# Side-chain swaps in a nanobody against a mannose receptor-like protein

A helix-borne tryptophan, flanked by loops carrying histidine, isoleucine and methionine, marks this site on the macrophage mannose receptor 1-like protein of Acanthomorphata. The binder is a nanobody, and both chains are numbered sequentially as shown, without an antibody numbering scheme. Every structure and change in binding here comes from computer prediction, with nothing measured at the bench.

Target: MNLMGENTKQDWLYFNNTFYLMSSTMKSWKDSREDCLQRNADLVVINSREEQDFIMRWHIESWIGLSIRGTEGNWEWVDGTSITLSYWEVGEPNRYKQEEDCVEVGNNNWADVSCNDLNLWICEKKASPTAPIEAVGP

Starting nanobody: QVQLQESGGGLVQPGGSLRLSCAASGSIASFKSTGWYRQPPGKQREWVATIYRDGSTKYADSVKGRFAISRDNAKNTVYLQMNDLKPEDTAVYYCNALTNTELSWGQGTQVTVSS

In the starting model, the nanobody's framework residues Tyr37, Arg45 and Trp105 gather around target Trp58, while its Trp47 rests on target His59. Tyr52 in CDR2 hydrogen-bonds to target Asn107, and Leu98 and Leu103 in CDR3 cover a hydrophobic patch formed by the target's Met26, Ile60 and Leu120. Each mutant is built on the working design, the best so far, and all swaps are in the nanobody.

## 1. Ala29→Ser

Scoring of Ala29→Ser places its predicted binding about level with the working design. Neither side chain at this CDR1 position makes steady contact with the target, so the added hydroxyl has no evident partner there. Ala29 stays.

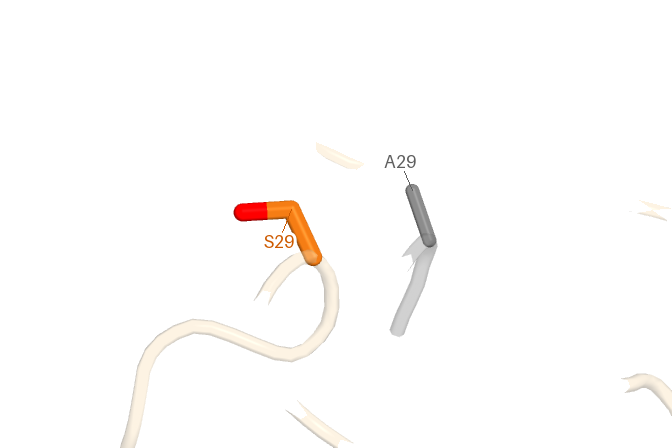
Ala29→Ser with no target residue near enough to draw; close-ups show the old side chain in gray, the new in orange and target residues in blue. In every panel, a dashed line is a polar contact in that particular model; some don't hold up in repeat predictions, and the text doesn't count them.

## 2. Leu103→Phe

Following Leu103→Phe, the target is expected to be bound less well than by the working design. Leucine lies against target Ile60 and Leu120, with a backbone hydrogen bond to target Ser24. Phenylalanine keeps these and also presses on target Met22 and Ser24, but nanobody Tyr52 stops packing against target Asn107. The larger ring may nudge the nanobody out of its fit, and Leu103 is retained.

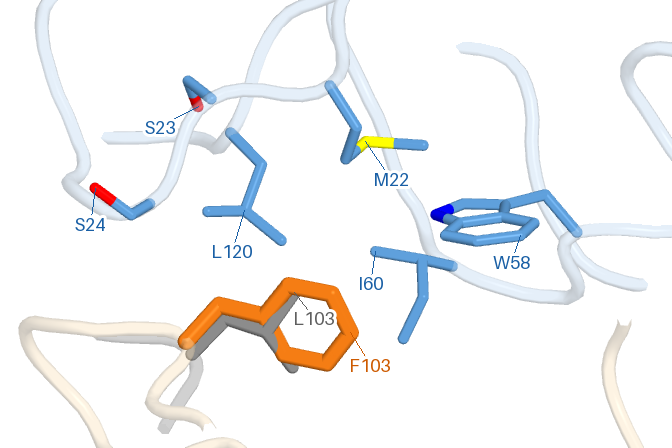
Leu103→Phe among target Met22, Ser24, Ile60 and Leu120.

## 3. Thr50→Leu and Thr101→Gly

The modelled complex with Thr50→Leu and Thr101→Gly holds less tightly than the working design's. In CDR2, Leu50 grazes target His59 where threonine has no steady contact. In CDR3, Gly101 brushes target Thr25 and Met26 much as threonine does. The pose shifts, perhaps through added bulk or a looser loop, and both swaps are dropped.

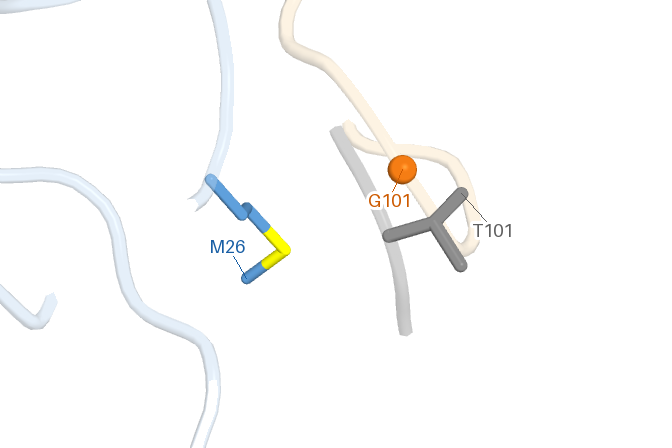
Thr101→Gly beside target Met26.

## 4. Thr99→Arg

Predicted binding under Thr99→Arg is impaired. Threonine in this CDR3 position only skims target Met26, and the mutant yields no reliable pose to inspect. A small, branched residue may support the loop's shape in a way that long, charged arginine cannot. Thr99 stays.

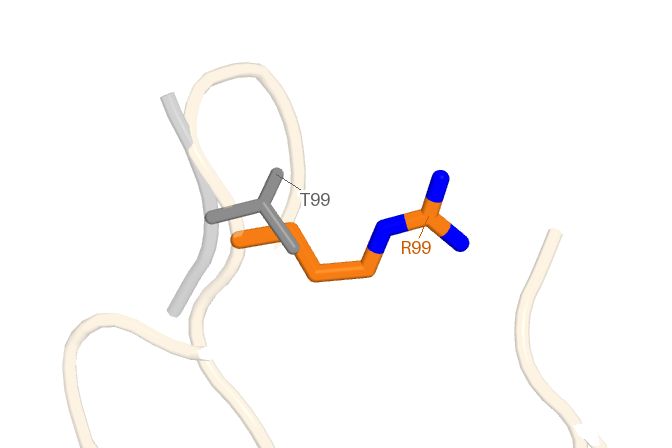
Thr99→Arg, with no target residue close enough to appear.

## 5. Thr99→Val and Glu102→Asp

For the Thr99→Val and Glu102→Asp mutant, computed binding is weaker than that of the working design. Valine gives up the faint contact with target Met26, and the shorter acid grazes target Ser24 and Thr25 instead of Ser24 and Met26. Nanobody Thr101 settles against Met26, but Tyr37 loses its packing on target Ile60 and Arg45 on target Trp58. That loosened framework grip may be the cost, and neither swap is kept.

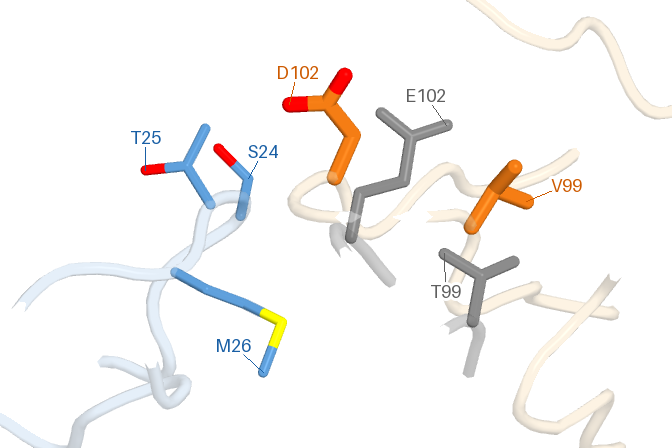
Glu102→Asp and Thr99→Val near target Ser24, Thr25 and Met26.

## 6. Lys58→Pro and Asn96→Thr

Scoring puts Lys58→Pro with Asn96→Thr above the working design in predicted binding. In CDR2, a lysine that only brushes target Asn107 and Asn108 becomes a proline resting on target His59, a compact ring well suited to lying against an imidazole. Thr96 in CDR3 loses asparagine's light touch on target Ile60, and nanobody Arg45 gains a salt bridge to target Asp11. The credit cannot be divided between the swaps, and both enter the working design.

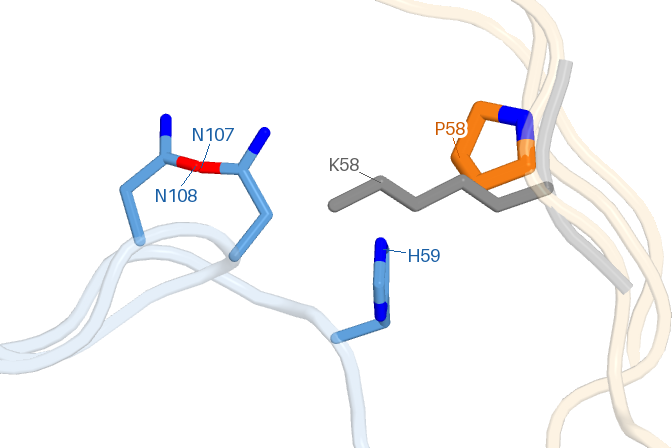
Lys58→Pro with target His59, Asn107 and Asn108.

## 7. Pro58→Ala and Leu98→Tyr

With Pro58→Ala and Leu98→Tyr, the target is expected to be held less well than by the working design. Alanine hardly reaches target His59. Tyrosine keeps leucine's contacts with target Met26 and Leu120, adds Ile60 and hydrogen-bonds to the backbone of target Glu61, which also forms a salt bridge with nanobody Lys32.

However, nanobody Tyr37 comes off target Ile60, Arg45 comes off target Trp58, and Thr101 loses a backbone hydrogen bond to target Met26. The new contacts apparently fail to repay these losses, so the pair is discarded.

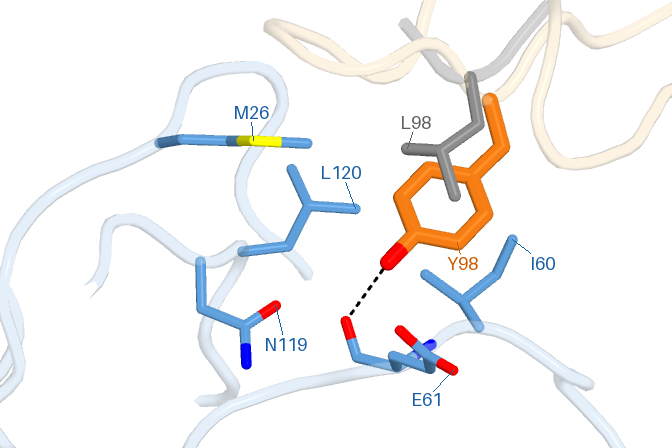
Leu98→Tyr among target Met26, Ile60, Glu61 and Leu120.

## 8. Tyr52→Phe and Glu102→Lys

The complex carrying Tyr52→Phe and Glu102→Lys is predicted to be far less tight than the working design's. Phenylalanine still leans on target Asn107 but lacks the hydroxyl to hydrogen-bond with it. Lys102 reverses a charge while remaining at the fringe of target Ser24 and Met26. Nanobody Leu98 gains target Ile60, but Tyr37 no longer packs on target Trp58 or Ile60, nor Arg45 on Trp58. Either swap could be responsible, and neither is carried forward.

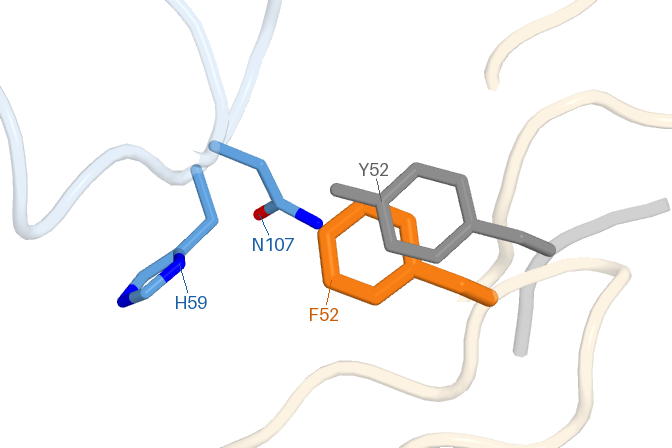
Tyr52→Phe beside target His59 and Asn107.

## 9. Asn100→Asp

Modelled binding under Asn100→Asp is improved. Both residues only graze target Met26, so direct contact does not explain the gain. Elsewhere, nanobody Trp105 acquires a hydrogen bond to target Ser24, while Arg45 loses its salt bridge to target Asp11 and Leu98 its packing on target Leu120. The new charge may subtly reseat CDR3. Asp100 joins the working design, in which Tyr52 hydrogen-bonds to target His59 as well as Asn107.

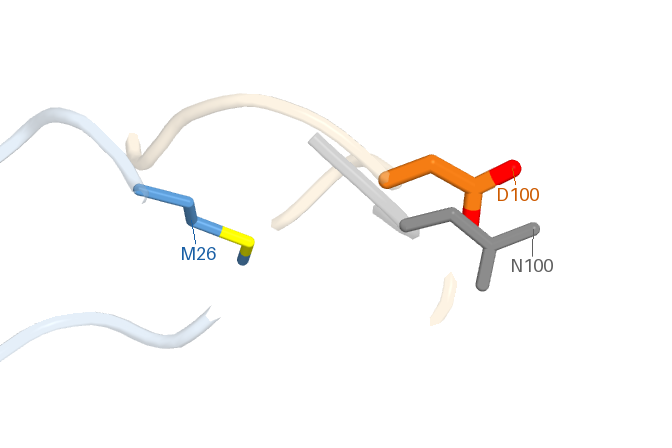
Asn100→Asp next to target Met26.

## 10. Lys32→Val and Tyr52→Leu

For Lys32→Val with Tyr52→Leu, predicted binding is much weaker than that of the working design. Lys32 in CDR1 only brushes target Met26, whereas Tyr52 makes hydrogen bonds that a leucine side chain cannot. This makes position 52 the likelier cause, though the mutant has no trustworthy pose to support the idea. Both swaps are set aside.

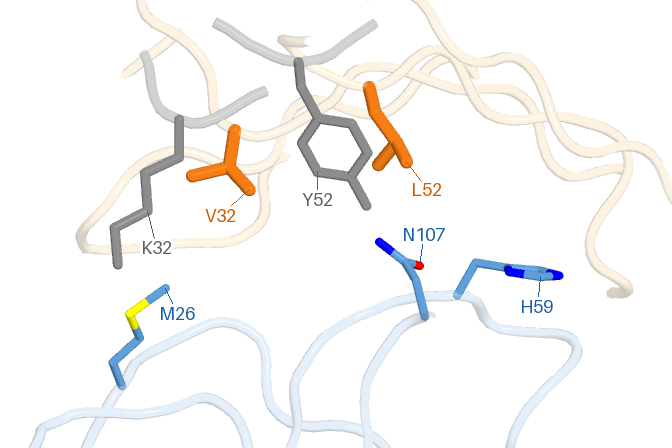
Tyr52→Leu and Lys32→Val with target Met26, His59 and Asn107.

## 11. Leu98→Gly and Thr99→Ala

Scoring places Leu98→Gly with Thr99→Ala far below the working design in expected binding. The swaps remove the leucine covering target Met26 and trim the neighbouring threonine. Lost hydrophobic contact and a floppier CDR3 are both plausible reasons, but no dependable pose emerges. Leu98 and Thr99 remain.

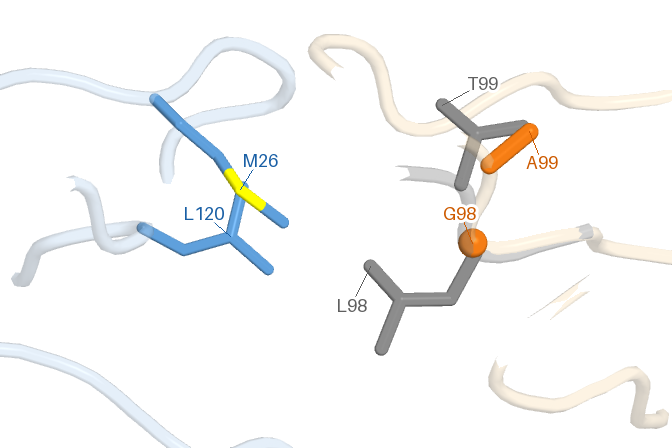
Leu98→Gly and Thr99→Ala laid onto the earlier design's pose, with target Met26 and Leu120.

## 12. Tyr52→Ile

Following Tyr52→Ile, the target is predicted to be bound far worse than by the working design. Isoleucine packs against target His59 but cannot hydrogen-bond to it or to Asn107. Nanobody Leu98 regains target Leu120, while Trp105 loses its bond to target Ser24. This lone swap shows that tyrosine matters in the model, probably through its reach and hydroxyl, and Tyr52 stays.

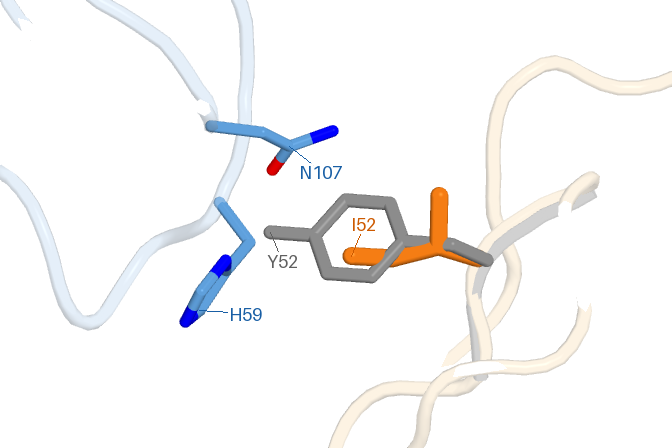
Tyr52→Ile near target His59 and Asn107, with the old binder laid onto the new pose.

## 13. Tyr52→Trp and Ser104→Thr

The modelled complex with Tyr52→Trp and Ser104→Thr is much less tight than the working design's. Tryptophan lies against target Asn107 without reproducing tyrosine's hydrogen bonds, and position 104 in CDR3 has no steady contact either way. Again nanobody Leu98 picks up target Leu120 and Trp105 loses its bond to target Ser24. An aromatic ring alone seems insufficient at 52, and the pair is dropped.

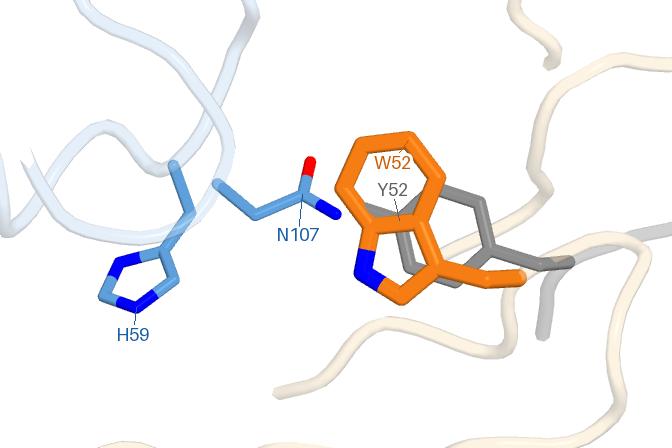
Tyr52→Trp with target His59 and Asn107.

## 14. Pro58→Lys and Asp100→Asn

Computed binding under Pro58→Lys and Asp100→Asn is impaired. These reversions leave Thr96 as the only difference from the start. Lysine trades packing on target His59 for glancing contact with target Asn107 and Asn108, Asn100 still skims target Met26, and nanobody Trp105 loses its bond to target Ser24. The result supports keeping Pro58 and Asp100 without isolating the proline's share.

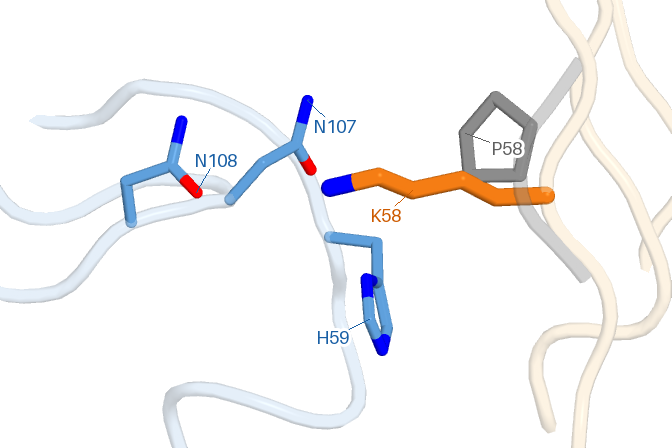
Pro58→Lys near target His59, Asn107 and Asn108.

## 15. Tyr52→Trp and Leu103→Ile

For Tyr52→Trp with Leu103→Ile, expected binding is far weaker than that of the working design. Ile103 preserves leucine's contacts and adds packing on target Ser24. Trp52 again rests on target Asn107 without hydrogen bonding, while nanobody Pro58 leaves target His59 and Trp105 loses its bond to target Ser24. Tryptophan is the likelier cause, given mutant 13, and neither swap is kept.

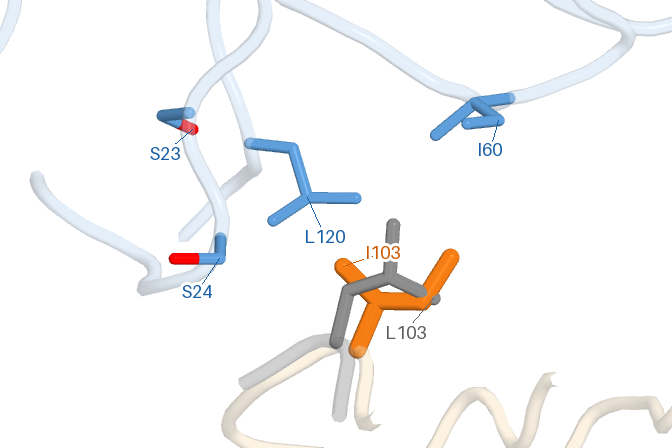
Leu103→Ile among target Ser23, Ser24, Ile60 and Leu120.

## What the target asks of a binder

The best design is mutant 9, carrying Lys58→Pro, Asn96→Thr and Asn100→Asp. It is predicted to bind far better than the start, with a confidently modelled interface.

Final nanobody: QVQLQESGGGLVQPGGSLRLSCAASGSIASFKSTGWYRQPPGKQREWVATIYRDGSTPYADSVKGRFAISRDNAKNTVYLQMNDLKPEDTAVYYCTALTDTELSWGQGTQVTVSS

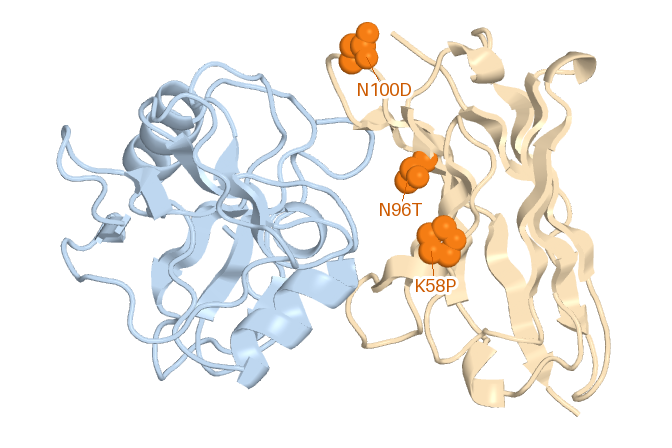
The final complex, with the target in pale blue, the binder in pale orange and side chains that differ from the start as orange spheres.

The predictions favor large side chains around target Trp58, supplied by nanobody Tyr37, Arg45 and Trp105, with Gln44 against target Leu13 and Tyr14. These framework positions are never swapped, so their role is inferred from contacts. At target His59 and Asn107, the models favor hydrogen bonding from nanobody Tyr52, with Trp47 and Pro58 packed against the histidine.

In CDR3, they favor leucines at 98 and 103 over target Met26, Ile60 and Leu120, threonine at 99 and aspartate at 100. Backbone hydrogen bonds from nanobody Thr101 and Leu103 fasten this loop to target Met26 and Ser24.

The predictions argue against replacing Tyr52, since every mutant lacking it fares far worse, and against phenylalanine at 103, arginine at 99 or stripping back 98 and 99 together. They also disfavor extra contacts that come at the expense of the framework's grip on target Trp58 and Ile60.